Mutating a nanobody against MraZ

Target, the transcriptional regulator MraZ from Actinomycetota: MQRFVGRYERQVDDKGRLALPSAFRARFEPRCFLARGQDGCIDVMTEEGFDEMVAELLDKVKRGEMSKSQQRALSGDTAEVALDAQGRFLITQELREFSGIEPKAAVIVAGSFDRVEIWNPVQYSQQIEHGSALIKGTSS

Starting nanobody, numbered sequentially along the chain: QVQLVESGGGLVQAGGSLRLSCAASGSISDLGLMGWYRQAPGKQRELVAAIASEEGKNYADSVKGRFTLSRDNAKNTVYLQMNSLKPEDTAVYYCNVLQGPYYWGQGTQVTVSS

Predicted starting complex, target first:
């Protein structure tokens, strides 16, 4: 069971690399898997978390609940990246464009329980404000 | 505790420019990621621009290319240069840290007439 919580401010360098917060690094060394996240973030998964996601996705395709075209799109958008000695990894240009993250931009690195997410701060603020309103509206 | 005070709003014709200031009572270099939010009547407050203590900047798509953030650590001030203003930019503008909602001031009104 993976537990990623909290949020951290980080900055992407001029080469497109991001240093994971120290709280998360040991769970990902020596590599992590990057994918398009919901609502425009980048999902950062461990090898174990990625394997679980792939197994579930392949099972859905086998049952006809997901098309092979969807499988191809998802696999093509996924990147396996190594962490360097400082816990940095390269965010691919395709994922930076998807998530609206420019070189040298500030990002939010947020735990989302079973994975880590990398956000453009503007989009993150919208998601947090929306989700907080829904929690208040459903809490009675 | 650092207080943030917004100023520089006003009435301007569409296509015009305004420069907003966010003055802090203390050093802004330790405040982390700061931003400008706006709230039109009956709308949720939205972050339109954010700036890190070093240099990283992000903008909402609705203002990209028209708004420019900067910070002056010597004056403990964050600036928002707003160009090519549109009526839909009309709102009260607030500055804050992204993780410190208790810094909300009264804001500064920007009204863009057509």
């Amino acid at each position: 069971m993976q537990r990623f919580v909290g949020r951290y401010e980080r900055q992407v360098d001029d080469k497109g690399r991001l240093a994971l917060p120290s709280a998360f690094r040991a769970r990902f060394e020596p590599r992590c898997f990057l994918a398009r996240g919901q609502d425009g973030c980048i999902d950062v998964m461990t090898e174990e978390g990625f394997d679980e996601m792939v197994a579930e996705l392949l099972d859905k395709v086998k049952r006809g609940e997901m098309s092979k075209s969807q499988q191809r799109a998802l696999s093509g958008d996924t990147a396996e990246v190594a962490l360097d000695a400082q816990g940095r990894f390269l965010i691919t240009q395709e994922l930076r464009e998807f998530s609206g993250i420019e070189p040298k931009a500030a990002v939010i690195v947020a735990g989302s329980f079973d994975r880590v997410e990398i956000w453009n701060p503007v989009q993150y603020s919208q998601q947090i404000e929306h989700g907080s309103a829904l929690i208040k509206g459903t809490s009675s | 505790q650092v207080q943030l005070v917004e100023s520089g709003g006003g009435l301007v014709q569409a296509g015009g420019s305004l420069r907003l200031s966010c003055a802090a009572s203390g050093s802004i270099s330790d405040l982390g990621l700061m931003g400008w939010y706006r709230q039109a009547p009956g709308k949720q407050r939205e972050l339109v621009a954010a700036i890190a203590s070093e240099e990283g900047k992000n903008y909402a798509d609705s203002v990209k290319g028209r708004f420019t953030l900067s910070r002056d650590n010597a004056k403990n001030t964050v600036y928002l240069q707003m160009n090519s203003l549109k009526p839909e930019d009309t709102a009260v503008y607030y500055c804050n840290v992204l993780q410190g909602p208790y810094y909300w001031g009264q804001g500064t009104q920007v009204t863009v007439s057509s």

Every structure and every effect on binding described here was computed, not measured.

Consider G32S+L33Y+E54D+L98Y, which worsened predicted binding relative to the starting nanobody, the initial reference. The mutations spanned the binder's CDR1 (positions 32 and 33), CDR2 (54) and CDR3 (98), and twice put an aromatic ring in place of leucine. Neither nanobody could be placed reliably on the target, so no contact explained the difference. The mutations were dropped.

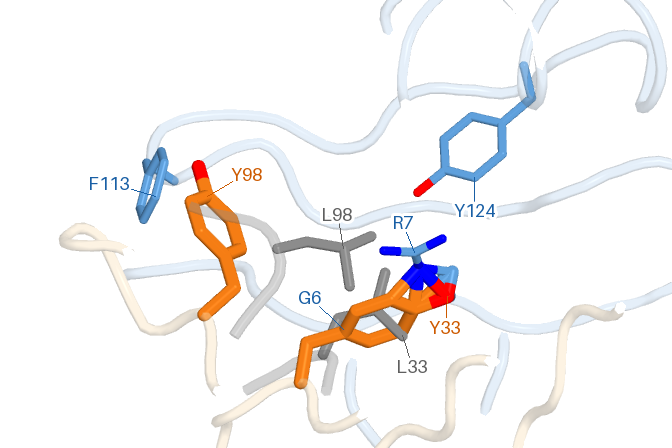
L33Y and L98Y near target Gly6, Arg7, Phe113 and Tyr124, with the old binder laid onto the new pose, old side chains in gray, new ones in orange and target residues in blue. Here and below, any dashes link polar atoms that lie close in one sampled model; a bond that most other predictions lack is treated as absent in the text.

In silico, G56D lowered affinity for the target. It replaced a flexible CDR2 glycine with a short, negatively charged residue. The binding mode was uncertain both before and after, leaving the cause open, and the starting nanobody remained the reference.

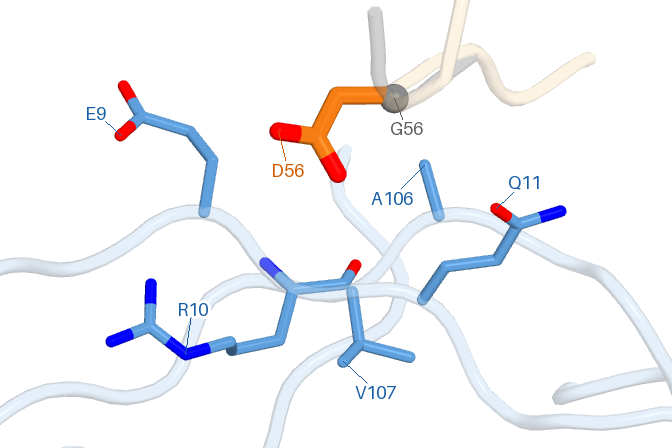
G56D near target Glu9, Arg10, Gln11 and Ala106, with the old binder laid onto the new pose.

The binder was altered by A52G, and its predicted grip on the target tightened greatly. Removing one methyl group from CDR2 turned an uncertain placement into a defined one, although Gly52 itself only grazed target Glu9 and Ala106. Other binder residues made the firmer contacts: Leu33 and Ser53 hydrogen-bonded to target Glu9, Gly56 to target Gln11, and Asn58 to the backbone of target Ala106. Glycine may have given the loop the room or backbone freedom to settle against these target strands. This design became the reference.

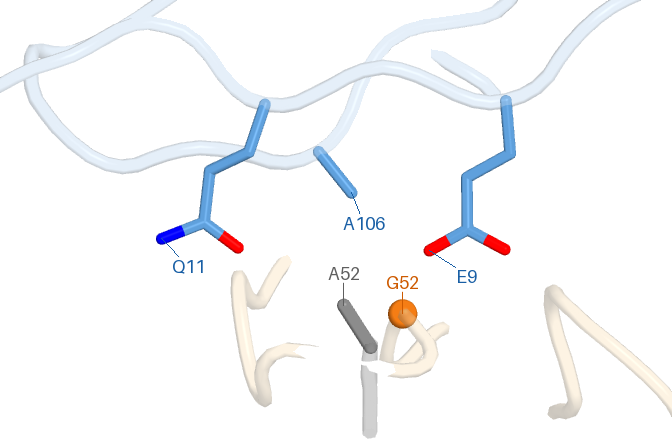
A52G beside target Glu9, Gln11 and Ala106.

The short version for L33R+S53K+K57W+Y102N: much worse predicted binding. In the reference, binder Leu33 lay against target Glu9, Ile108 and Pro121, and Ser53 hydrogen-bonded to Glu9. Binder Lys57 in CDR2 only skimmed target residues 104 to 106, while Tyr102 in CDR3 had no lasting partner. The mutant had no dependable pose. Long cationic side chains might seem suited to Glu9, but could have fitted poorly into a close, partly nonpolar site. No single mutation could be blamed, and none was kept.

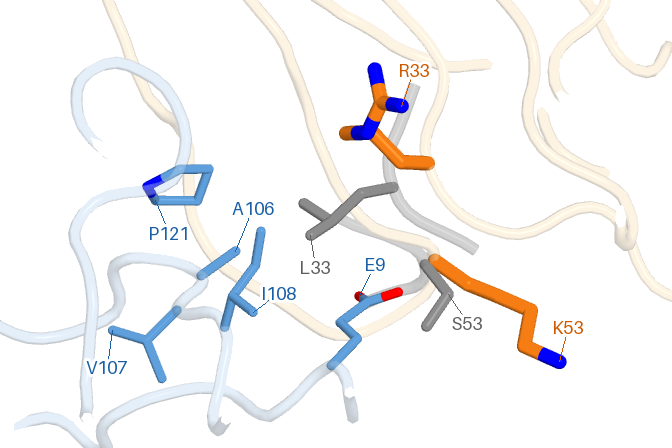
L33R and S53K laid onto the reference pose, with target Glu9, Ala106, Ile108 and Pro121.

Consider S53T, which left predicted binding about the same. Threonine preserved the hydroxyl at this CDR2 position and, like serine, made both backbone and side-chain hydrogen bonds to target Glu9. It also added packing against that residue, with no evident benefit. The reference retained Ser53.

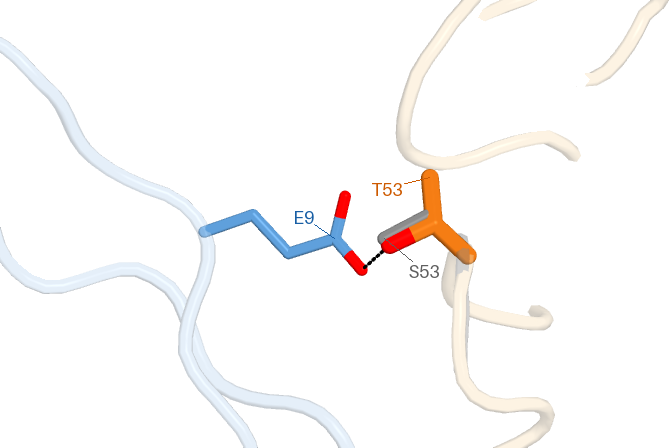
S53T beside target Glu9.

In silico, G52A+S53G+N58G+Q99N sharply lowered affinity. It restored the methyl at binder position 52, removed the Ser53 hydroxyl that bonded to target Glu9, and deleted the Asn58 side chain that engaged target Ala106 and Pro121. In CDR3 it shortened Gln99, which had lightly touched target Arg7, Tyr8 and Ile108. No reliable placement remained. Given the earlier comparison of alanine and glycine, G52A alone could have accounted for this, though lost hydrogen bonds may have contributed. The reference stood.

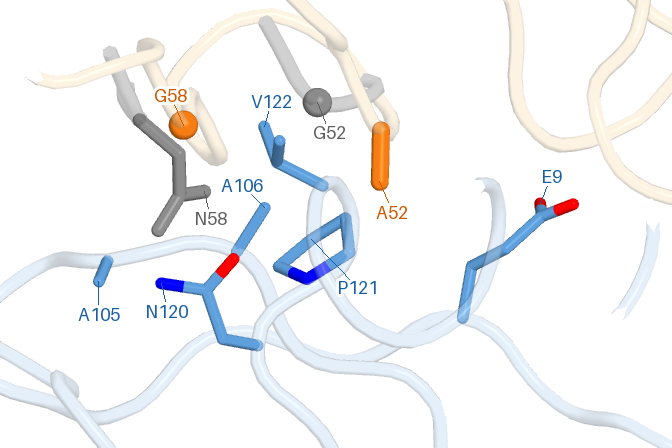
N58G and G52A with target Glu9, Ala106, Asn120 and Pro121.

The binder was altered by Y102F, and its modelled grip stayed much as it was. Neither tyrosine nor phenylalanine at this CDR3 position made a persistent target contact, which probably explained why the hydroxyl was dispensable. The mutation was not carried forward.

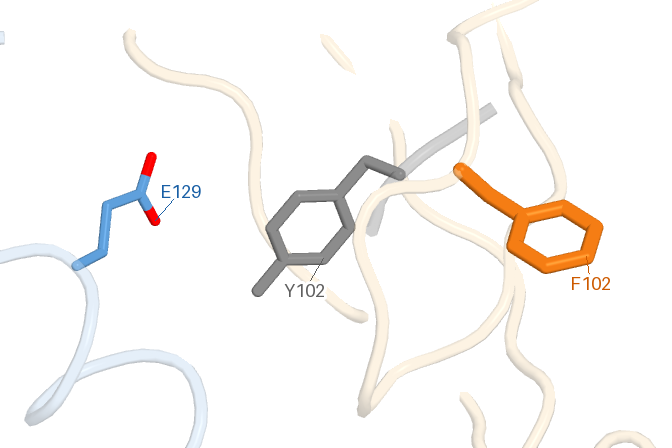
Y102F shown with target Glu129.

The short version for G32A+L33I+E55D+Y102D: worse expected binding. Binder Ala32 brushed target Glu9, as glycine had, and also Gln11. Ile33 packed against target Glu9 and Ala106, but lacked leucine's backbone hydrogen bond to Glu9 and its packing with Ile108 and Pro121. In CDR2, Asp55 lost a faint contact with target Gln11, while binder position 102 remained unengaged.

Unmutated binder residues changed partners too. Ser53 lost its hydrogen bonds to target Glu9 and Gly56 its bond to target Gln11. Instead, Ser53 and the Glu54 backbone bonded to Gln11, and framework Leu47 met target Pro121. This suggested that CDR2 had slipped into a less favorable alignment along the target strand, though the responsible mutation was not isolated. The design was set aside.

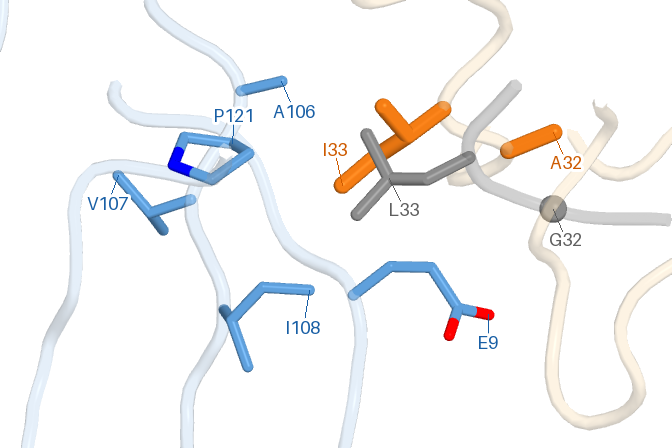
L33I and G32A with target Glu9, Ala106, Ile108 and Pro121.

Consider G56L, which greatly worsened computed binding. Binder Gly56 had made a backbone hydrogen bond to target Gln11, and with leucine there the nanobody no longer had a well-defined position. Leucine carries the same backbone bonding groups, so the likelier problem was its bulk or its narrower range of backbone angles. The reference kept glycine.

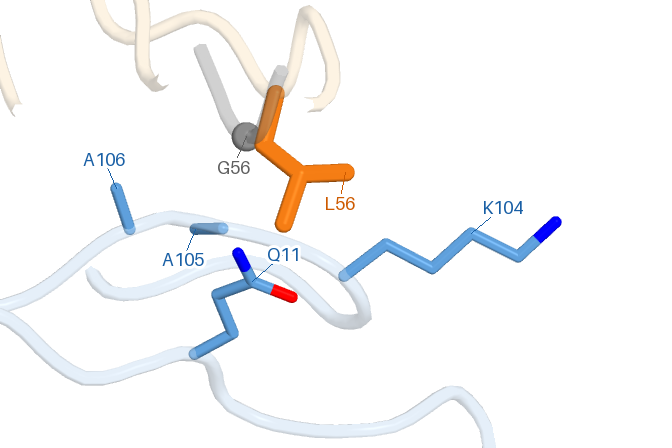
G56L near target Gln11, Lys104, Ala105 and Ala106.

In silico, L33W+A50F+Y59L+Q99D lowered affinity by a wide margin. Binder Leu33 had already been packed against target Ile108 and Pro121, and Ala50 in CDR2 had just reached Pro121, so large rings at both positions may have overfilled the space. Binder Tyr59 had made only glancing contact with target Val122, as had Gln99 around target Arg7. The mutant gave no trustworthy pose in which to check for crowding, and it was discarded.

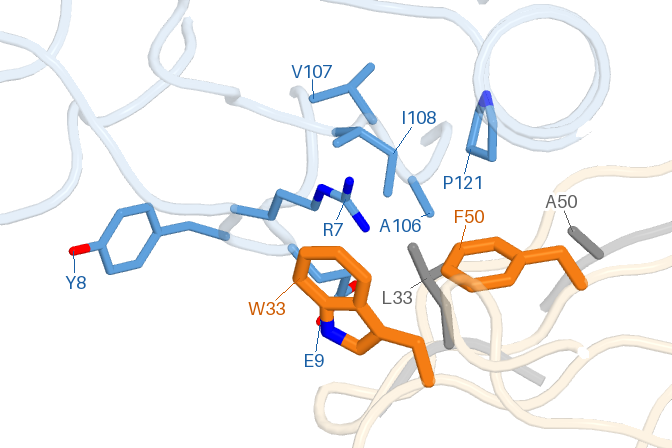
L33W and A50F with target Arg7, Glu9, Ile108 and Pro121.

The binder was altered by L33I+E54W+E55D+Q99E, and its predicted grip tightened. Where binder Glu54 had hardly reached target Glu9 and Gln11, Trp54 packed along Glu9, Arg10 and Gln11. It offered a broad surface to that strand and removed a negative charge near Glu9. In CDR3, Glu99 replaced glutamine's faint contacts with a salt bridge to target Arg7 and a hydrogen bond to target Tyr124, packing against both. Neighboring Leu98 gained packing with target Ile108, Tyr124 and Ser125.

Binder Ile33 lost the backbone hydrogen bond to target Glu9 but still lay against Glu9, Ile108 and Pro121, and Asp55 stayed in light contact with target Gln11. Since L33I and E55D had also appeared in a design that fared worse, Trp54 and Glu99 were the more plausible sources of the gain, but neither was tested alone. All four mutations joined A52G in the new reference.

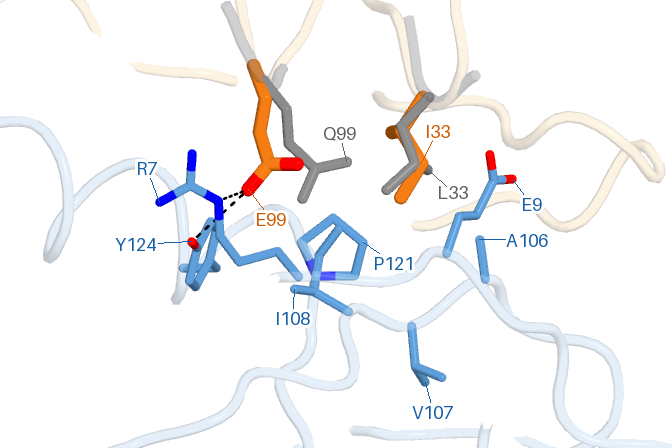
L33I and Q99E with target Arg7, Glu9, Ile108, Pro121 and Tyr124.

The short version for W54E+G56N+E99N+P101G: far weaker modelled binding. The binder gave up the tryptophan that covered target residues 9 to 11, the glycine that bonded to target Gln11 and the charge that paired with target Arg7. Pro101 had no stable contact, though it may have stiffened CDR3. The resulting complex was too uncertain to interpret, and the reference was unchanged.

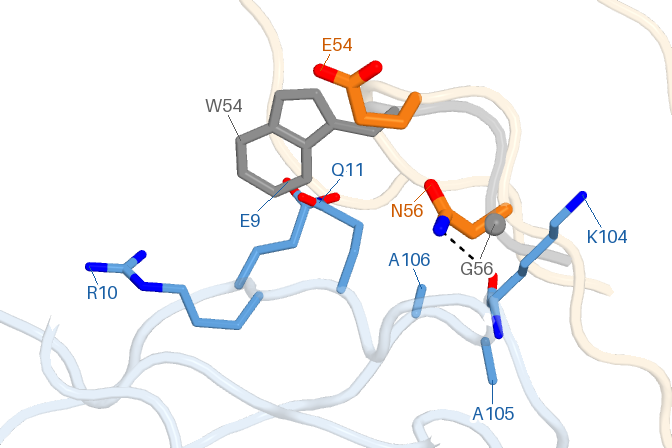
G56N and W54E with target Glu9, Arg10, Gln11 and Lys104.

Consider G56V, which made predicted binding much worse. The pose in which binder Gly56 bonded to target Gln11 gave way to no clear arrangement. Valine is smaller than leucine but branches next to the backbone, and it too may have crowded or strained CDR2. It was not adopted.

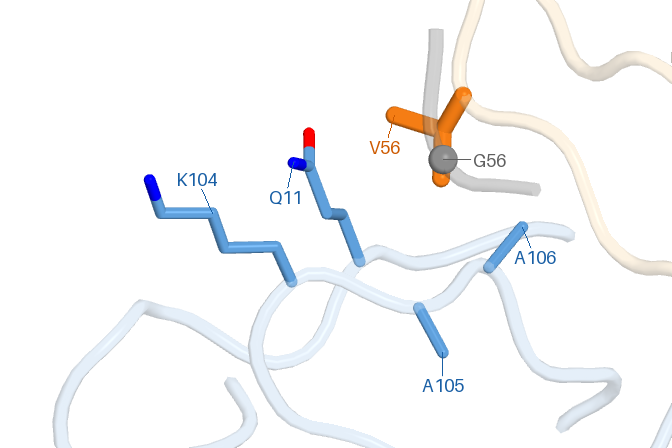
G56V near target Gln11, Lys104, Ala105 and Ala106.

In silico, G32Y+D55N+G56F+Y59F reduced affinity steeply. Binder Gly32, Asp55 and Tyr59 had made only marginal contacts with target Glu9, Gln11 and Val122, respectively, whereas Gly56 had supplied a hydrogen bond. The mutant could not be positioned with confidence. The single mutations at position 56 made phenylalanine there the leading suspect, although tyrosine at 32 also added considerable bulk. None of these mutations was retained.

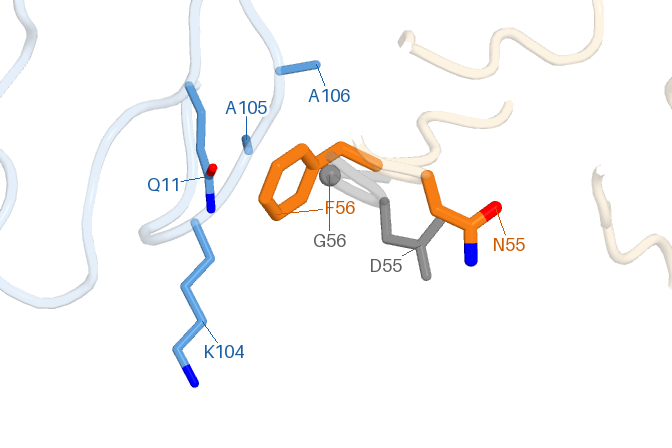
G56F and D55N near target Gln11, Lys104, Ala105 and Ala106.

The binder was altered by G56D, this time in the current reference, and its computed grip loosened greatly. Again, no convincing pose replaced the one with the backbone bond to target Gln11. Charged and nonpolar replacements had now both fared badly, pointing to glycine's small size or flexibility as the requirement. Gly56 stayed.

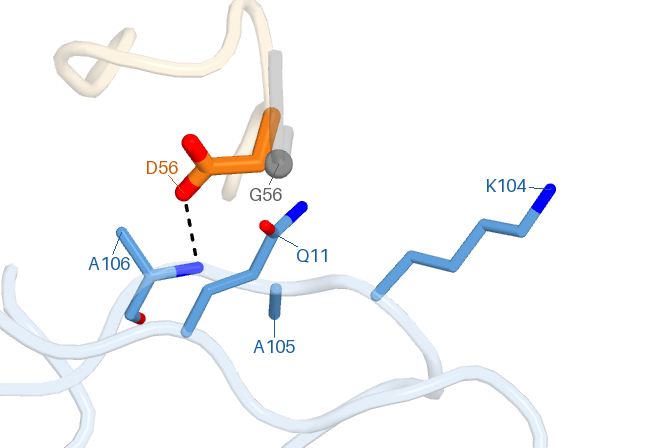
G56D near target Gln11, Lys104, Ala105 and Ala106.

The short version for G32N+W54S+E99T+Y102M: much poorer predicted binding. Serine was presumably too small to replace binder Trp54 along target Glu9, Arg10 and Gln11, and neutral threonine could not reproduce the salt bridge from Glu99 to target Arg7. Binder Gly32 had only grazed target Glu9, and Tyr102, in this reference, target Ile128 and Ser132. With four mutations and no settled pose, the individual costs were unknown. The reference held.

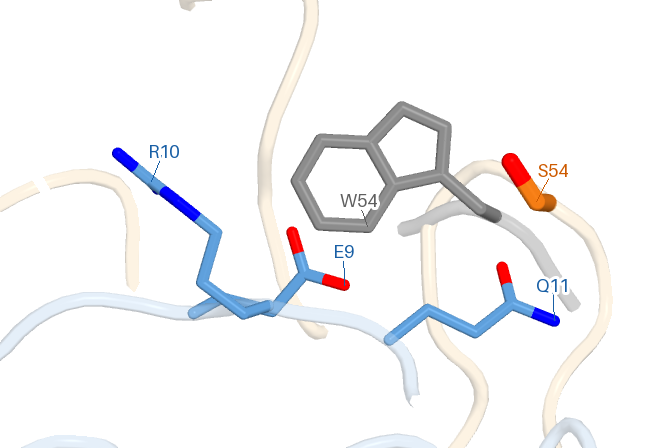
W54S beside target Glu9, Arg10 and Gln11.

Consider N58Y, which severely worsened expected binding. Binder Asn58 in CDR2 had hydrogen-bonded to the backbone of target Ala106 while resting against target Pro121, whereas the tyrosine mutant lacked a credible placement. A short amide suits bonding to a nearby backbone, and the long aromatic side chain probably could not match that geometry. Asn58 was kept.

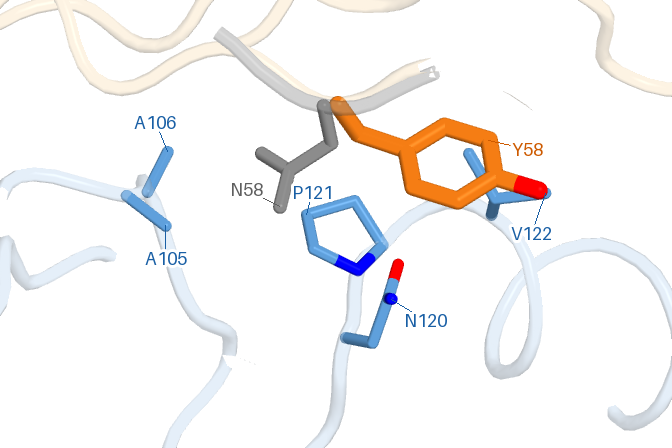
N58Y laid onto the reference pose, with target Ala106, Asn120, Pro121 and Val122.

The best design overall carried L33I+A52G+E54W+E55D+Q99E and was predicted to bind far better than the start, with moderate confidence in its modelled interface. Its sequence was: QVQLVESGGGLVQAGGSLRLSCAASGSISDLGIMGWYRQAPGKQRELVAAIGSWDGKNYADSVKGRFTLSRDNAKNTVYLQMNSLKPEDTAVYYCNVLEGPYYWGQGTQVTVSS

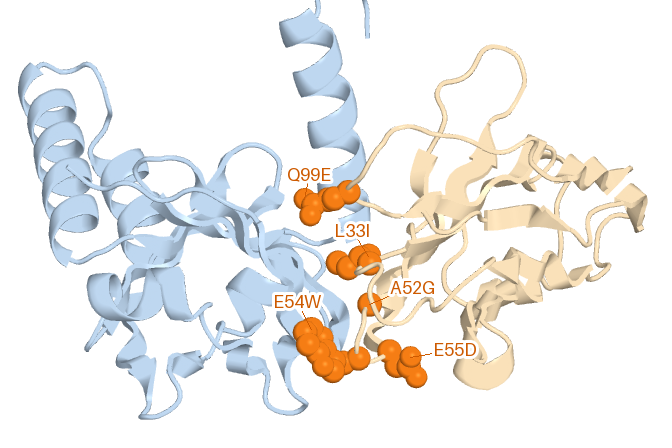
The whole final complex, with the target in pale blue, the binder in pale orange and the side chains that differ from the start as orange spheres.

Taken together, the predictions favored a binder whose CDR2 fitted closely against the target strands carrying Glu9, Gln11 and Ala106. That meant glycine at binder positions 52 and 56, a small hydroxyl side chain at 53 (serine or threonine) to bond with target Glu9, and asparagine at 58 to reach the target Ala106 backbone. These preferences had the support of single mutations.

On the less direct evidence of combined mutations, the predictions favored a broad aromatic residue at binder position 54, glutamate at 99 facing target Arg7 and Tyr124, and medium aliphatic side chains at 33 and 98 against target Ile108 and Pro121. The framework also took part, with Leu47 against target Val122 and Ser125 and Lys64 in a salt bridge with target Glu102, though neither was varied. The clearest things to avoid were alanine at 52, replacement of Gly56 and tyrosine at 58. More tentatively, the predictions also disfavored bulky or charged residues at 33 and the loss of Trp54 and Glu99 together.